# A two-helix minibinder for a phage tail assembly protein

How can a small protein cover a surface that mixes oil and charge? This site, on a phage tail assembly protein from Betaproteobacteria, has leucines, methionines and a phenylalanine among acidic and basic side chains. A binder must bury the nonpolar groups without stranding the charged ones.

Target: MTKITLKKPIKTPSGEVKAITLTREPTRRDLKAAQQITSNEEDQVWHMICSLSAEKLTIEDTEELTLADMRQVMDTFRKVSGLGD

Starting binder, 71 residues: SEEEEEERRRRASTRQKILQLLLRAAERMLRRARRAAAAASGDEAEQIRRDIREFLRFLEELLRFRREQAA

All structures and binding outcomes here are computer predictions, not measurements. Each mutant is built from and compared with the best design so far, called the template. Swaps always refer to the binder.

## The edges and center of the site

Binder R11 forms a salt bridge with target E25, and binder K17 rests on target L31. What follows from R11->E and K17->N? Predicted binding is about the same, so the template stays. The new glutamate has no steady partner, while the asparagine still reaches target L31. The bridge appears dispensable.

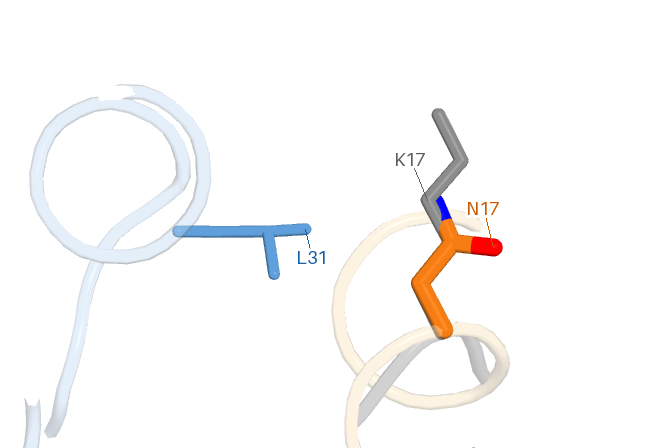
K17->N beside target L31, with the old side chain gray, the new one orange and target residues blue. Dashes in these pictures mark polar contacts in a single prediction; only those that persist from model to model count as bonds in the text.

What about L21->V, against target E41 and Q44, with F58->L, against target R71, M74, D75 and R78? This mutant is predicted to bind more tightly and becomes the template. Valine keeps target E41, and leucine keeps target M74 and D75. Smaller side chains may let the helices settle better, though the shrinking contacts do not explain the gain.

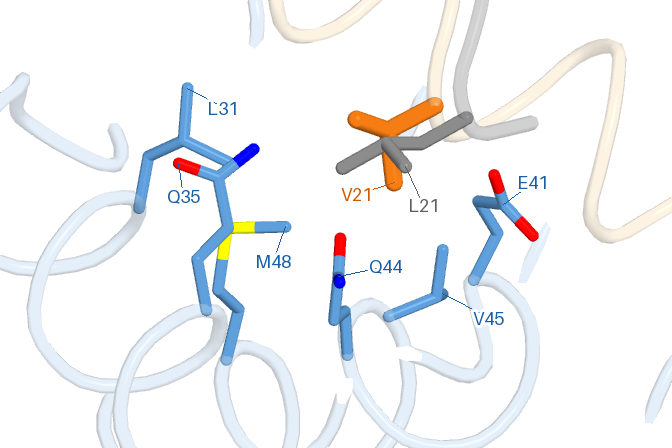
L21->V among target L31, E41, Q44, V45 and M48.

Binder I18 lies on target P26 and F77, and binder E61 pairs with target R78. How do I18->E and E61->R fare? The calculation disfavors them. Glutamate only grazes its surroundings, and arginine bridges to target D75 but sits near the positive target R71 and R78. Lost nonpolar packing, repulsion or both could be responsible.

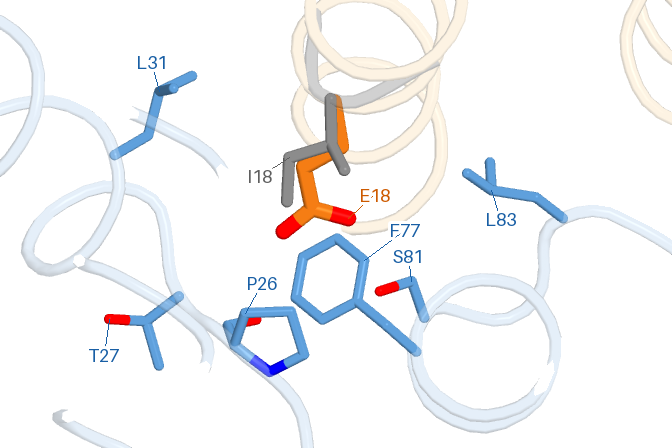
I18->E near target P26, L31, F77 and L83.

## The target's terminal loop and its methionines

Binder L19 and F65 both touch target L83, and F65 also meets target G84. What happens with L19->R and F65->N? The mutant is predicted to bind far more weakly. Both new residues reach target L83, and asparagine hydrogen-bonds to its backbone, but polar groups probably make a poor cover for this leucine.

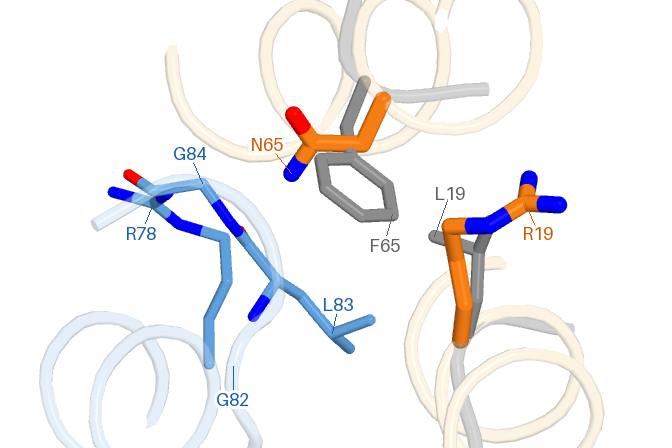
F65->N and L19->R around target R78, L83 and G84.

What of R24->A, beside target E41, with F55->M, on target L67, R71 and M74? Predicted binding hardly moves, and the template stands. Alanine still touches target E41, and methionine keeps target R71 and M74, suggesting that the aromatic ring is optional.

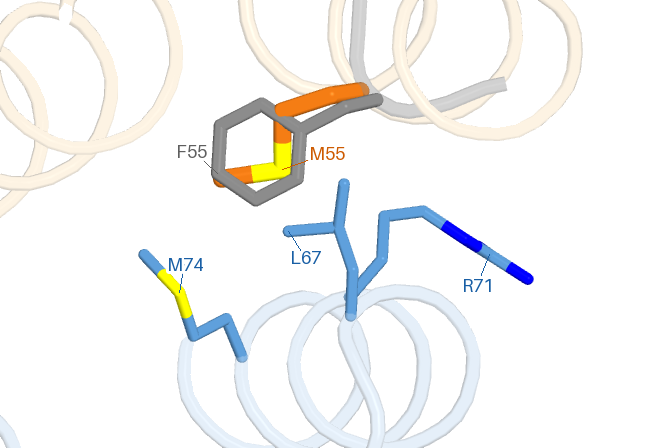
F55->M beside target L67, R71 and M74.

Back at the contacts with target L83 and G84, what do L19->A and F65->G do? The calculation strongly disfavors this mutant. Alanine still touches target L83, but glycine has no lasting contact. The leucine is probably left exposed, and glycine may also loosen the binder's second helix.

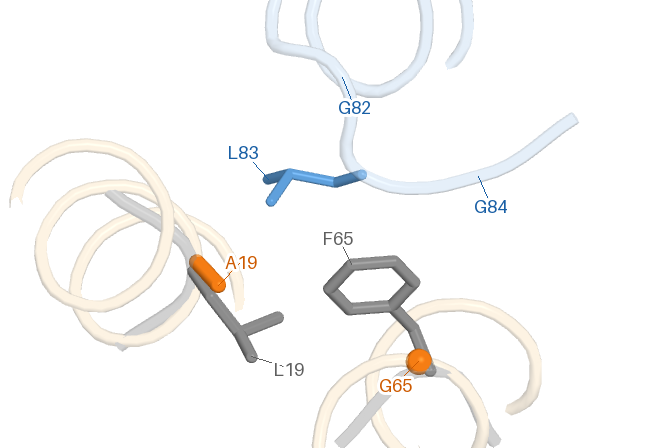
F65->G and L19->A next to target G82, L83 and G84.

Binder R15 lies along target S81, G82 and L83, and binder M29 meets target E42, M70 and M74. How does R15->Q with M29->I compare? It is favored by the calculation and becomes the template. Glutamine hydrogen-bonds to the backbone of target S81, while isoleucine keeps methionine's partners with a less flexible side chain. Either change could supply the gain.

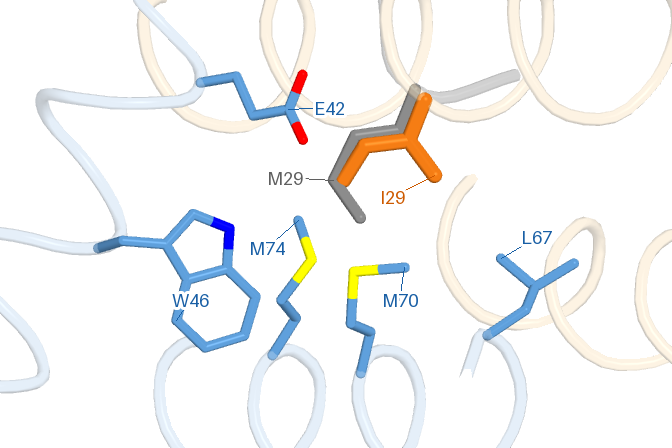
M29->I among target E42, L67, M70 and M74.

Binder E46 has no steady partner, and binder F65 covers target L83 and G84. What results from E46->R and F65->T? Predicted binding is essentially unchanged, and neither swap is kept. Arginine stays clear of the target, while threonine holds on to target L83. With binder L19 intact, a small side chain seems sufficient at 65.

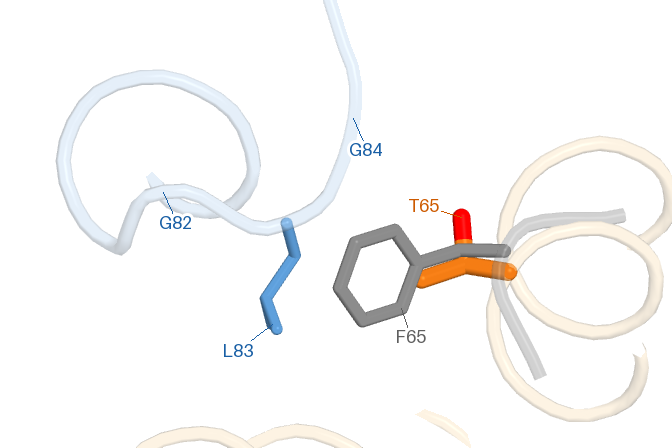
F65->T beside target G82, L83 and G84.

## Around target E41, E42 and M74

Binder V21 touches target E41, and binder F55 spans target L67, R71 and M74. Where do V21->L and F55->M lead? The calculation finds little difference, so the template stays. Leucine still meets target E41, and methionine lets go of target L67. Since F55->M was in a neutral mutant before, position 21 seems to accept either residue, hinting that F58->L mattered more in the earlier gain.

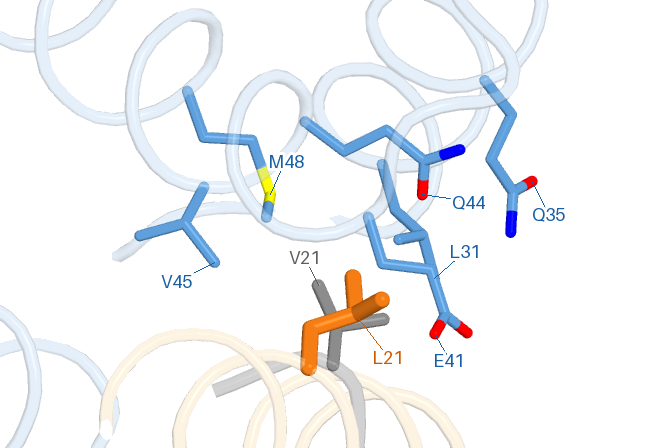
V21->L among target L31, E41, Q44, V45 and M48.

What about A25->E, against target E42 and V45, with L58->M, against target M74 and D75? The mutant is predicted to bind more weakly. Methionine keeps the same partners, and glutamate hydrogen-bonds to target W46. However, the salt bridges from binder R28 and R32 to target E41 and E42 disappear. A longer, acidic side chain at 25 probably disturbs this acidic patch.

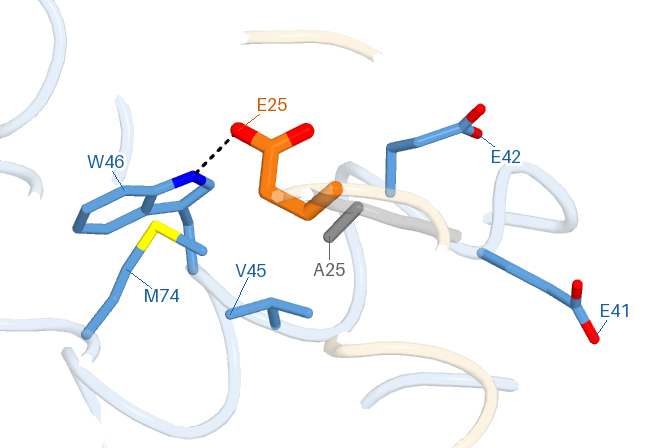
A25->E among target E41, E42, V45, W46 and M74.

Binder I29 touches target E42, M70 and M74, and binder L58 touches target M74 and D75. What do I29->T and L58->V change? Predicted binding stays level, and the template is retained. Threonine gives up the methionines for a hydrogen bond to target E42, which may offset the lost packing. Valine keeps only target D75.

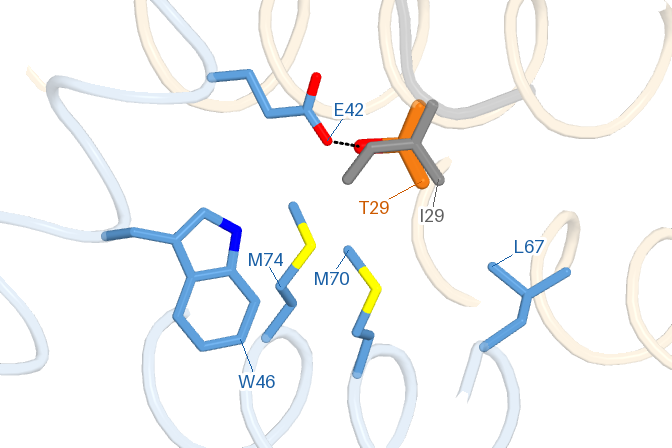
I29->T near target E42, M70 and M74.

How does L19->V, on target L83, combine with F55->M, on target L67, R71 and M74? The calculation rates it about equal, so it is not carried forward. Valine still contacts target L83, and methionine again keeps target R71 and M74. A branched nonpolar residue appears adequate at 19 while binder F65 is present.

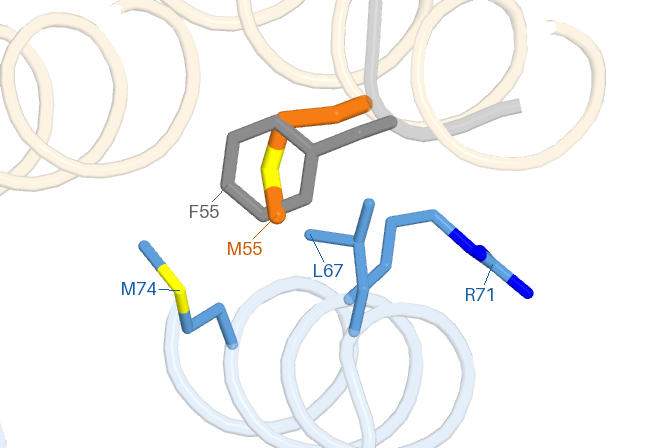
F55->M against target L67, R71 and M74.

Binder R11 pairs with target E25, and binder A26 just brushes target M74. What comes of R11->D and A26->K? Weaker binding is predicted. Aspartate has no steady contact, lysine only grazes target M74, and binder Q15, L58 and E61 each lose a contact. Because the bridge was lost harmlessly before, lysine is the likelier cause, though neither swap is tested alone.

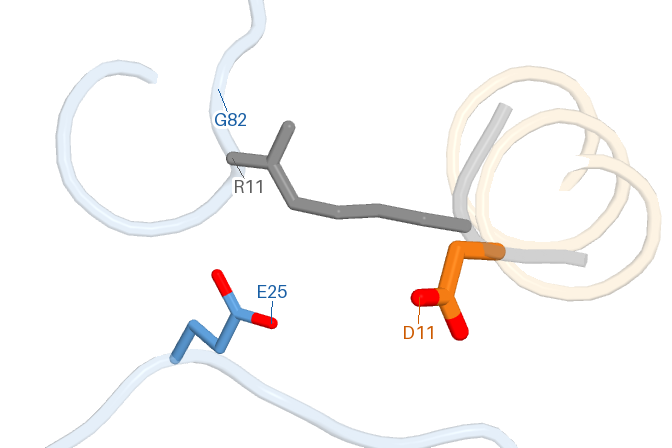
R11->D near target E25 and G82.

What about A25->K, against target E42 and V45, with D51->I, against target L67? This mutant is predicted to bind much more weakly. Isoleucine keeps target L67. Lysine reaches target E42, W46 and M74, while binder R28 loses its bridge to target E41. Mutants with either charge at 25 fare poorly, which suggests crowding, although the partner swaps may contribute.

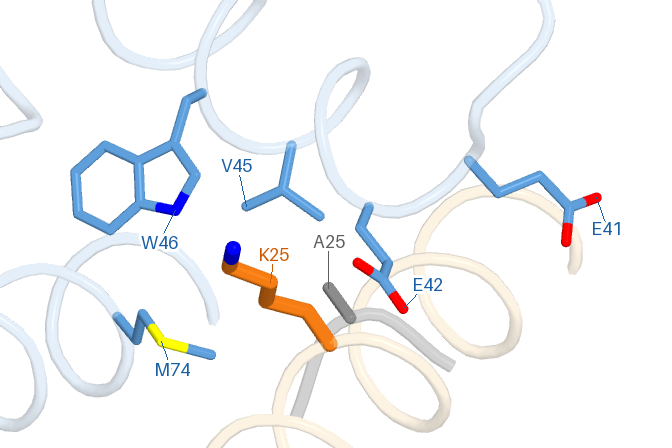
A25->K among target E41, E42, V45, W46 and M74.

## The target helix from L67 to R78, and the rim at E25

Binder R11 bridges to target E25, and binder L62 rests on target R78. How do R11->N and L62->W perform? They are heavily disfavored by the calculation. Asparagine has no stable partner. Tryptophan spreads across target M74, D75 and R78 and hydrogen-bonds to D75, but binder L58 and E61 lose contacts there. The bulky ring probably displaces its neighbors.

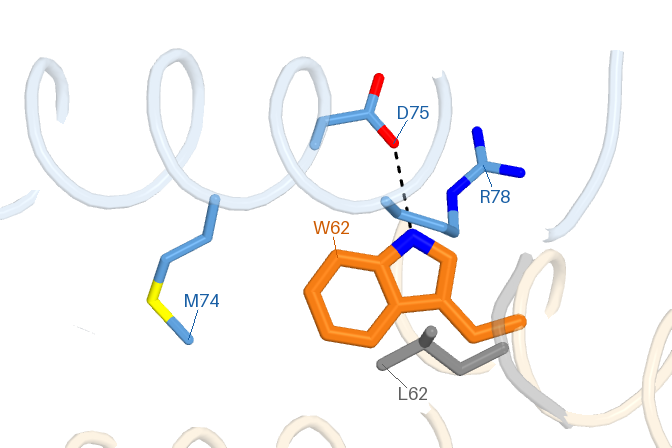
L62->W against target M74, D75 and R78.

Binder A33 lightly contacts target L67, and binder F55 covers target L67, R71 and M74. What follows from A33->P and F55->Y? The mutant is predicted to bind more weakly. Proline presses on target L67, tyrosine loses target M74, and the bridge from binder R32 to target E42 breaks. Proline may distort the first helix, or the added hydroxyl may fit poorly.

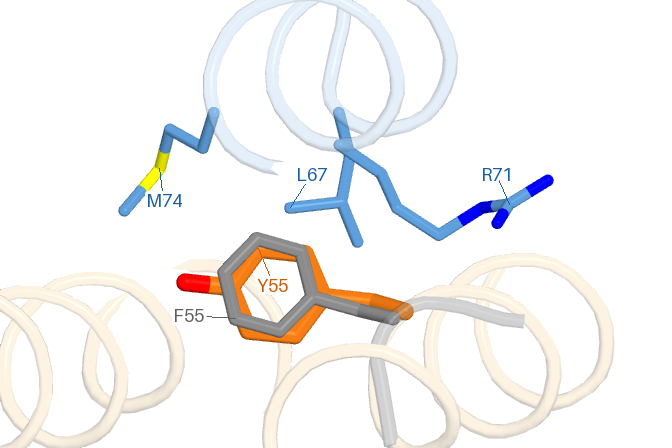
F55->Y beside target L67, R71 and M74.

What of R11->H, at the bridge to target E25, with A26->S, at the fringe of target M74? Predicted binding is much the same, and the template remains. Histidine hydrogen-bonds to target E25, and serine skims target M74 as alanine did. Both plausibly preserve the local fit.

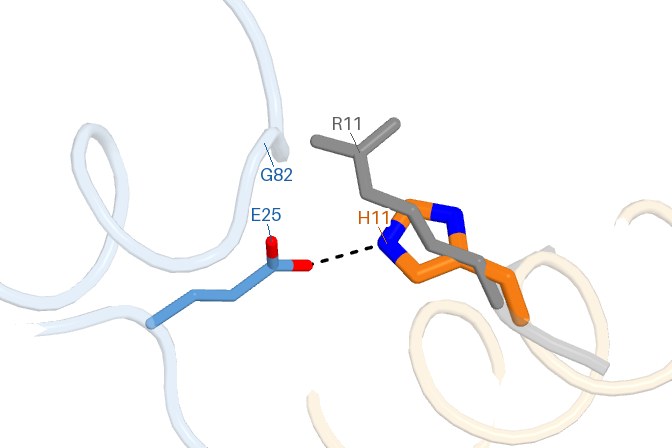
R11->H near target E25 and G82.

## The whole interface

The best design carries R15->Q, L21->V, M29->I and F58->L. It is predicted to bind more tightly than the start, with a confidently modelled interface.

Final binder: SEEEEEERRRRASTQQKILQVLLRAAERILRRARRAAAAASGDEAEQIRRDIREFLRLLEELLRFRREQAA

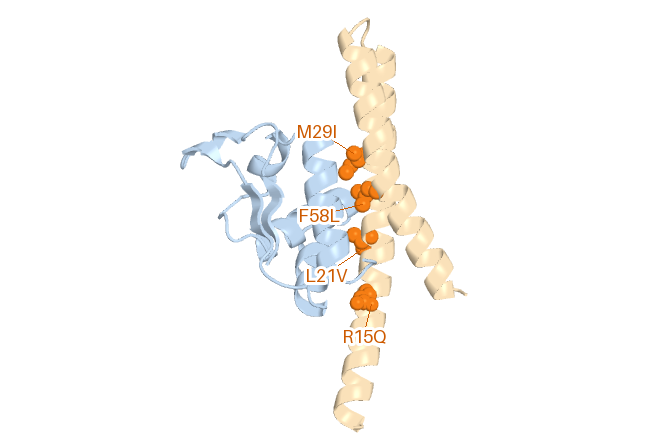
The final complex, with the target pale blue, the binder pale orange and the side chains that differ from the start as orange spheres.

What does this target want? Since the swaps come in pairs, single-position preferences are inferences. The predictions favor a nonpolar core, with binder I18 and L22 on target F77 and binder L19 and F65 on target L83. Valine at 19 or threonine at 65 is tolerated, but making both positions polar or tiny is strongly disfavored.

Along target M70 to R78, the predictions favor moderate size: isoleucine or threonine at binder position 29, phenylalanine or methionine at 55, leucine or valine at 58, and leucine at 62. Positions 25 and 26 seem best kept small. Around this core, binder Q15 bonds to the target backbone, binder R28 and R32 pair with target E41 and E42, and binder E61 faces target R78. Positions 11 and 24 look more permissive.

The calculation argues against charge at binder positions 18 and 25, tryptophan at 62 and, less clearly, lysine at 26, arginine at 61, proline at 33 and tyrosine at 55.